# Reshaping a minibinder against RadC

The starting design is a 90-residue helical minibinder that lays its second and third helices against the DNA repair protein RadC from Pasteurellaceae.

Target sequence: MCNFLTSSENLVLEQALLLLEKIMEQHPSYGDTPQFSNPEIVRDYLRMKIATDDRENFVVLFLDNQHKLISSEVLFQGTFNTSAVYPREIIKRALELNAGALILAHNHPSGKSTPSEADKNITFKIKQAAELFDIRVLDHFVVTLKDTFSFVENFIL

Starting design: DREAKREFIKAIKKYYEEAKKAAKDPSKQERFLKNAPPDLIALLKGVKSVEPKNRLIVIYKILLVAFLLIFGKFEEAAEELKKIIEILEA

The two are predicted to dock like this:
């Protein structure tokens, strides 16, 4: 083990302690379930979930009509190939869970948060398929260690 | 040092077992959640004993445990704690 911490390592730990307090303030004490309508909560959650994985992960957050999280599922893991992400499987799962909304996400281990054209194409196919069943695709996030890219904030969705 | 890392692993293992108990028994969940903020703060502070290459990953997973607990995902939180143990014992 390293015998000392640098100034930058101490700063990272202090920032993590502050973030933990922020997360735990959203504890559903006395009956309230957190909603994924706050994009900062979604970004933080997704970074914690997939940003450190050296494999690509395609994740779907299945939400109810009040945007409460029903389930967070990794539907593809490994060498990313958008042709291996099938809208019919996502919609099938959404119907099984009685989801009213979806948030899509995947990580880029390379660190480049900009979506590819293939990322855009699969997102539109999923959105089109979901809309036939009155299921809304709220956003797609591309996640790296440093940042997150939102399709909605960048006018792609 | 090695002793600090060993105590950190013991603390995570103990928390993992408590999370598993809460996952199996809903009557224990409220008490477990009530204790979660000080327990998770203590775990984060213990990250100083982790070697630098694993420190960020362990921090992120502890924060993910906090998210999972506030969403009522106790079994998933226990699974992430298990992954921390696997990283540290590899």

The binder's second helix follows the target helix carrying Leu13, Leu17, Leu20 and Met24. Its third helix spans that same helix and another bearing the target's Tyr45 and Met48. Every structure and binding outcome here is computed, not measured.

Each mutant is built on the current lead and compared with it. Changes always refer to binder residues.

## 1. F67R

Should F67R be adopted, the target is predicted to be held far more weakly. Phe67, on the third helix, sits against the target's Ile23, Asp44, Tyr45 and Met48. With arginine, no reliable complex emerges, probably because burying a charge in this largely nonpolar site is costly.

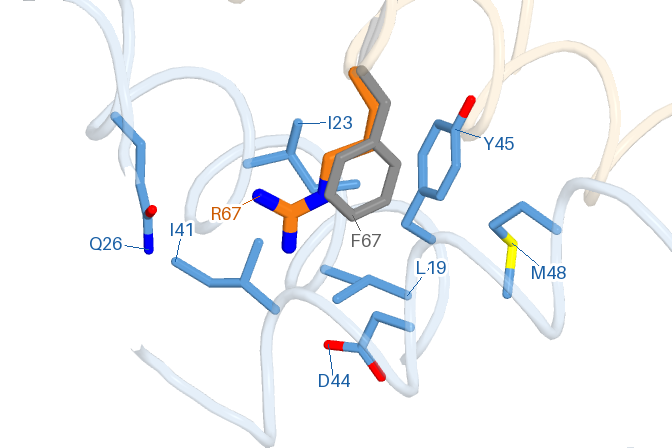
F67R overlaid on the lead's pose, with the old side chain gray, the new one orange, and target residues, including Ile23, Tyr45 and Met48, blue. Only one of the repeated predictions is pictured each time, with dashes for its possible hydrogen bonds; a bond that most other predictions lack is treated as absent in the text.

## 2. F67I

The F67I mutant is expected to bind more weakly than the current lead. Its placement is uncertain. Isoleucine is nonpolar, but its short, branched shape may not fill the ring's space.

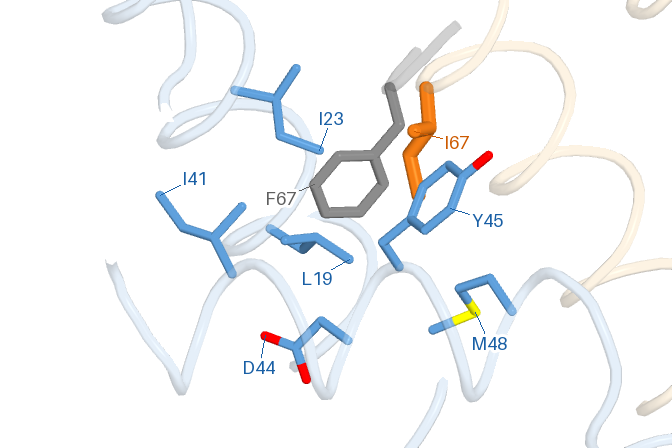
F67I with the target's Ile23, Tyr45 and Met48.

## 3. I70L+F71E

Modelling estimates that I70L+F71E greatly diminishes binding. At the third helix's end, Ile70 meets the target's Met24, His27 and Pro34, while Phe71 meets its Pro34, Phe36, Tyr45 and Leu69. The mutant has no dependable pose. Glutamate in that oily patch is the likelier cause, though neither change is isolated.

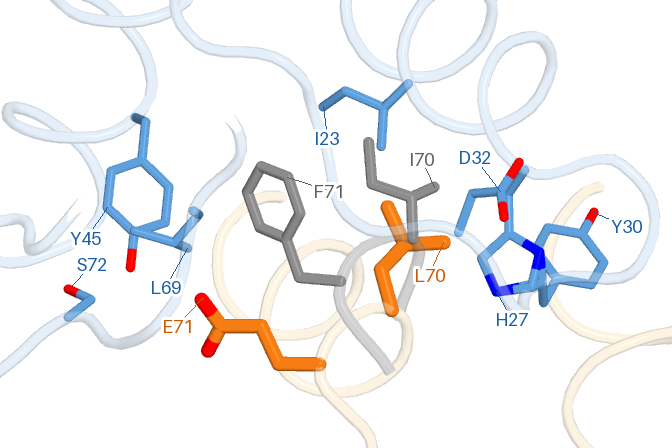
I70L+F71E with the target's His27, Tyr45 and Leu69.

## 4. L44M+F67K

As a result of L44M+F67K, much predicted affinity is lost. Leu44, on the second helix, normally covers the target's Ala16, Leu17 and Leu20, but this mutant cannot be placed reliably. Lysine at 67 echoes the earlier arginine, although methionine may contribute too.

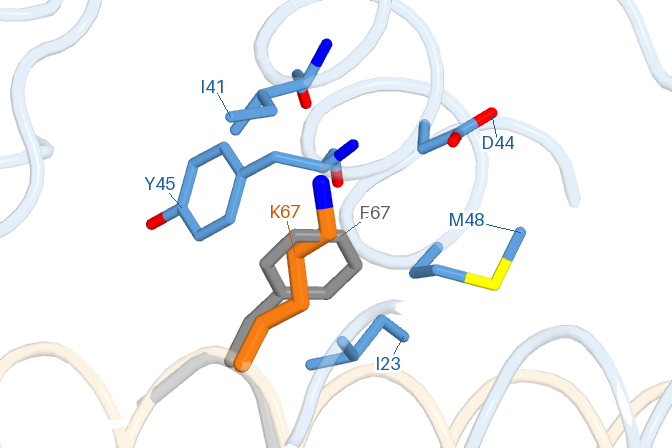
F67K overlaid on the lead's pose, near the target's Ile23, Asp44 and Tyr45.

## 5. I70V

When you put I70V into the binder, computed affinity rises. Valine keeps the target's Met24, His27 and Pro34 as neighbours and adds Ile23 and Gln26. Being one carbon smaller may let it settle closer. This mutant becomes the current lead.

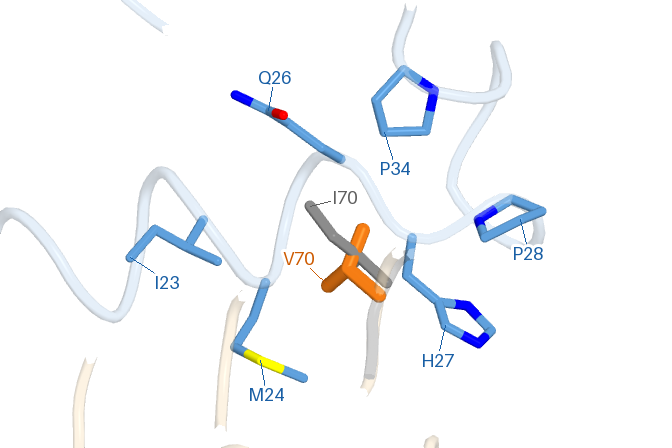
I70V with the target's Ile23, Met24, Gln26 and His27.

## 6. I41T

Provided I41T is present, the binder's hold is predicted to tighten. Ile41, on the second helix, rests on the target's Leu17 and Leu20, which threonine only grazes. Elsewhere, binder Leu63 gains target Leu19, while binder Phe71 loses target Pro34. The contacts offer no clear explanation, though the helices may seat differently. I41T is carried forward with I70V.

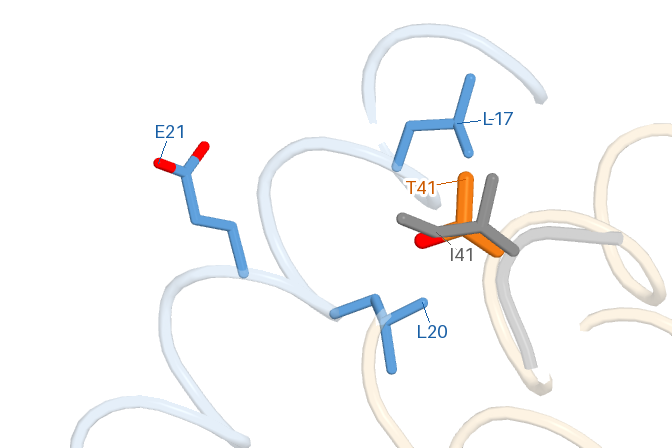
I41T with the target's Leu17, Leu20 and Glu21.

## 7. L33V+Y60L

Should L33V+Y60L be adopted, a much weaker grip is expected. On the second helix, Leu33 touches the target's His27 and Pro28, and valine keeps only His27. On the third, Tyr60 spans the target's Arg47, Met48 and Thr52, and leucine keeps only Met48. Both side chains lose reach, so either could be responsible.

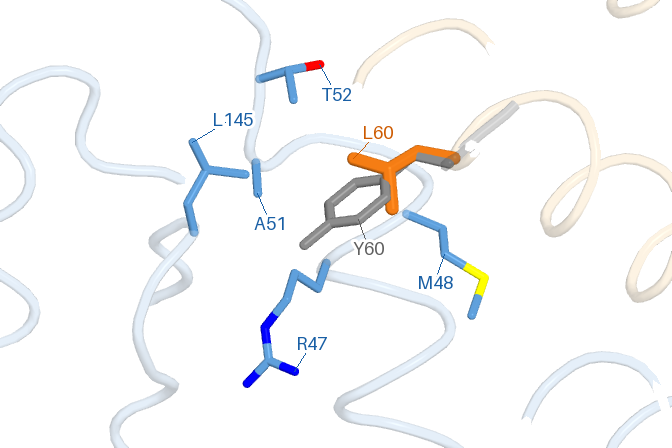
Y60L with the target's Arg47, Met48 and Thr52.

## 8. L33A

Set against the current lead, the L33A mutant is predicted to bind more weakly. Alanine merely brushes the target's Met24 and His27, where leucine leaned on His27 and Pro28. Contacts also shift elsewhere, but the result suggests that nonpolar bulk at 33 is useful.

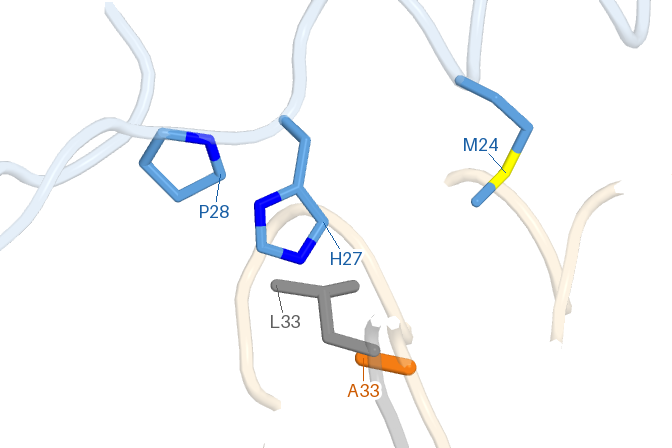
L33A with the target's Met24, His27 and Pro28.

## 9. L33Y+L44D

The calculations indicate that L33Y+L44D sharply reduces binding. No trustworthy arrangement of the two proteins results. Aspartate would press a charge against the target's Ala16, Leu17 and Leu20, a plausible cause, while tyrosine's own effect remains unknown.

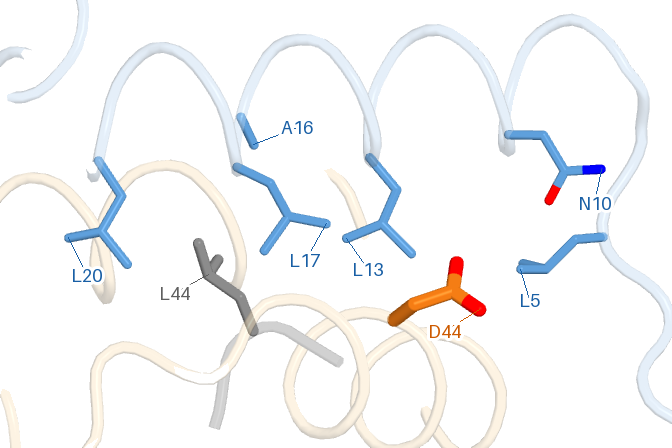
L44D overlaid on the lead's pose, near the target's Ala16, Leu17 and Leu20.

## 10. Y60E

As a result of Y60E, modelled affinity drops. Glutamate retains the target's Met48 but loses Arg47 and Thr52, forming no salt bridge with that arginine. New hydrogen bonds near the target's N-terminus apparently fail to compensate. Like leucine, glutamate seems a poor substitute for the broad ring.

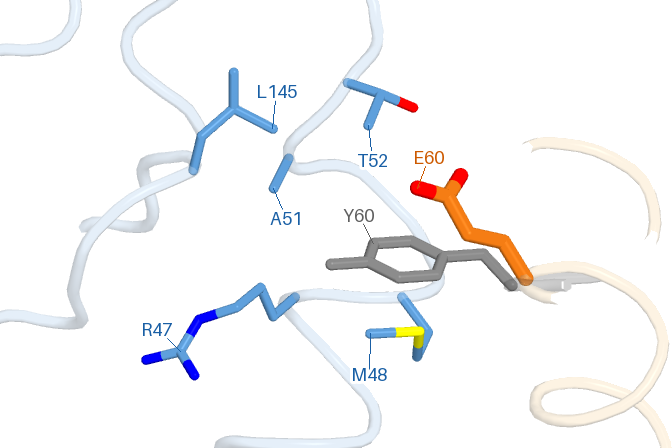
Y60E with the target's Arg47, Met48 and Thr52.

## 11. A66L

When you put A66L into the binder, predicted affinity falls steeply. Ala66, on the third helix, lies against the target's Ile23. Leucine leaves the binding pose unresolved, suggesting there is little room beyond a methyl group.

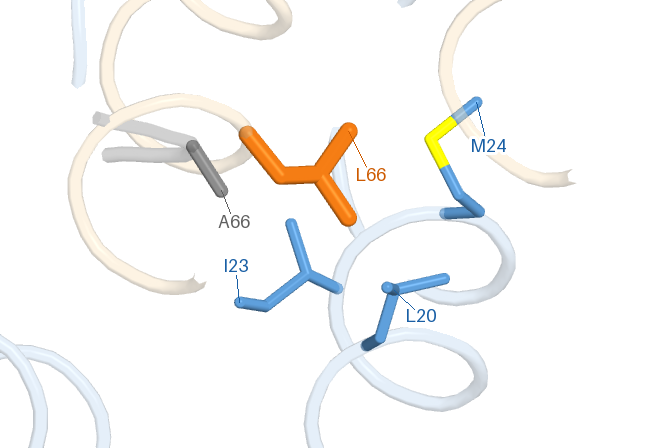
A66L with the target's Leu20, Ile23 and Met24.

## 12. F67L

With F67L present, the binder's hold is expected to loosen. Leucine keeps the target's Ile23 and Tyr45 but misses Asp44 and Met48. Binder Leu63 and Ala66 also slip off Ile23, and binder Phe71 off Tyr45. As with isoleucine, being nonpolar appears insufficient without phenylalanine's size and shape.

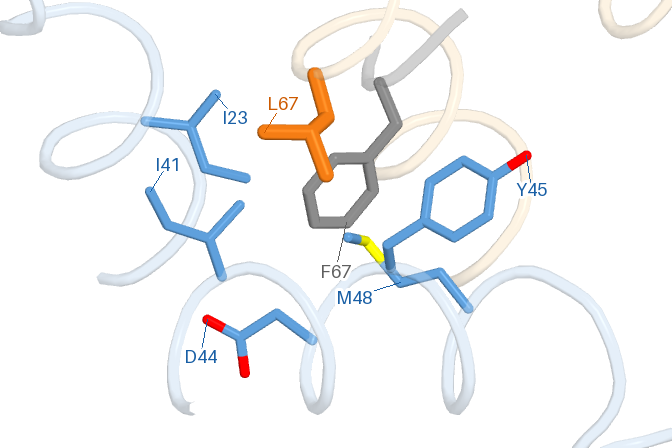
F67L with the target's Ile23, Asp44, Tyr45 and Met48.

## 13. R55M+L63M

Should R55M+L63M be adopted, the modelled hold becomes far weaker. On the third helix, Arg55 touches the target's Leu5 and forms a salt bridge with its Glu9, while Leu63 nestles among its Ala16, Leu19, Leu20, Ile23 and Met48. The mutant finds no convincing pose, which could reflect the missing charge pair, the longer side chain at 63, or both.

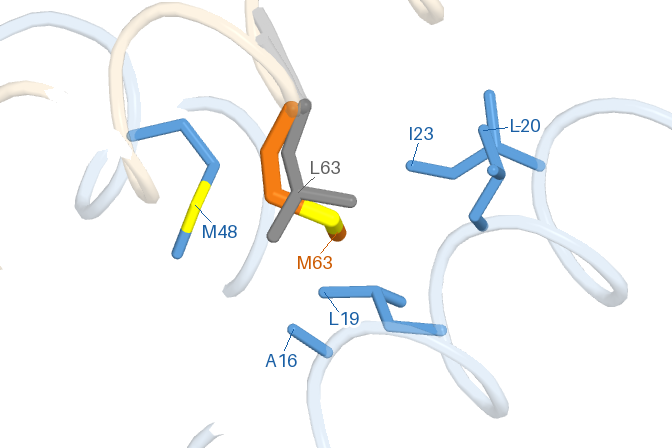
L63M overlaid on the lead's pose, near the target's Ala16, Leu19 and Met48.

## 14. L40R+I59A

The L40R+I59A mutant is predicted to bind far more weakly than the current lead. Leu40, on the second helix, contacts the target's Leu20, and Ile59, on the third, skims its Val12 and Ala16. The mutant's placement is unreliable. Arginine brings charge to an oily surface and alanine may leave a cavity, but their effects cannot be separated.

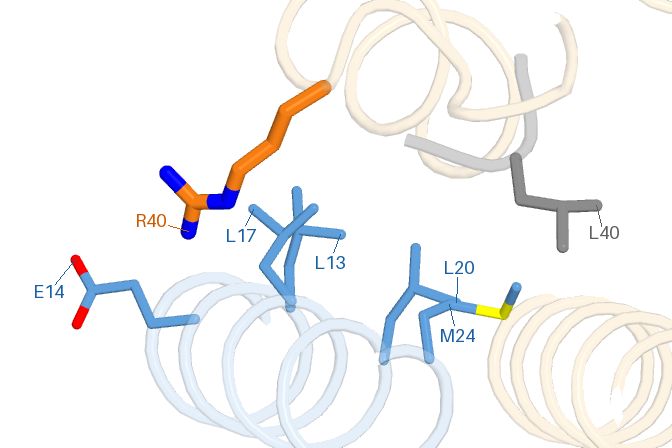
L40R overlaid on the lead's pose, near the target's Leu17, Leu20 and Met24.

## 15. P37K+L63V

Modelling estimates that P37K+L63V boosts binding. On the second helix, Pro37 touches only the target's Met24. Lysine keeps that contact and adds salt bridges to the target's Glu21 and Glu25. Valine at 63 retains the target's Ala16, Leu19 and Met48 while giving up Leu20 and Ile23. The charge pairing is an appealing explanation, but neither change is tested alone. Both are kept.

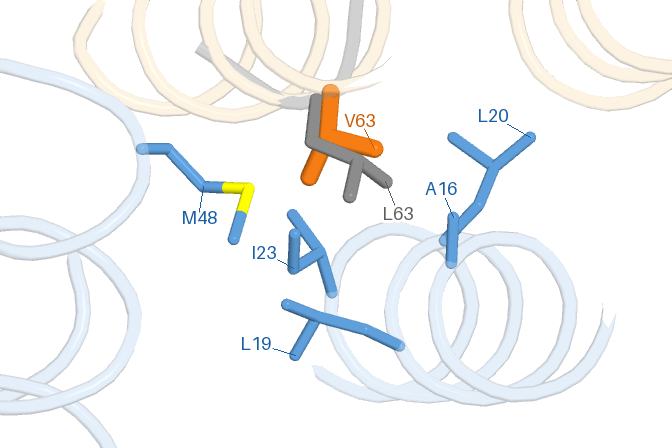
L63V with the target's Ala16, Leu19 and Met48.

## What RadC wants from a binder

The best design carries P37K+I41T+L63V+I70V and is predicted to bind far better than the start, with a confidently modelled interface.

Final design: DREAKREFIKAIKKYYEEAKKAAKDPSKQERFLKNAKPDLTALLKGVKSVEPKNRLIVIYKIVLVAFLLVFGKFEEAAEELKKIIEILEA

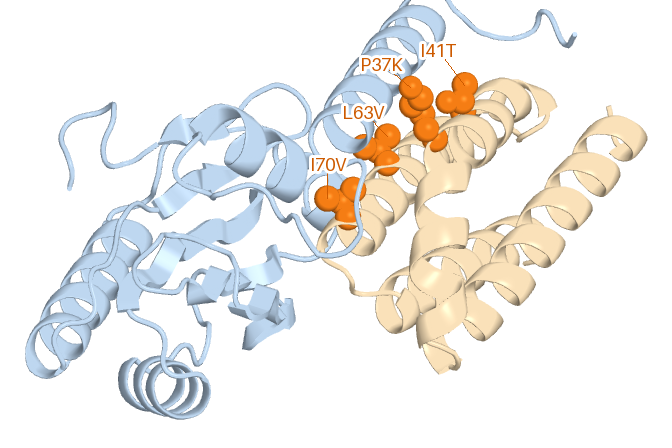
The final complex, with the target pale blue, the binder pale orange and the changed side chains as orange spheres.

The predictions favor an aromatic face on the binder's third helix: Phe67 between the target's Ile23 and Tyr45, and Tyr60 across its Arg47, Met48 and Thr52. Leucine is preferred to alanine at binder position 33. Paired changes suggest, less directly, keeping the binder's nonpolar Leu40, Leu44 and Phe71.

Around these anchors, smaller side chains are favored: alanine at 66, valine at 70 and threonine at 41, with valine at 63 accepted alongside Lys37. Charge appears useful where it has a partner, as with binder Lys37 beside target Glu21 and Glu25, or binder Arg55 beside target Glu9. The predictions argue against placing charges in the nonpolar patches, trading the rings at 60 and 67 for smaller side chains, or crowding position 66.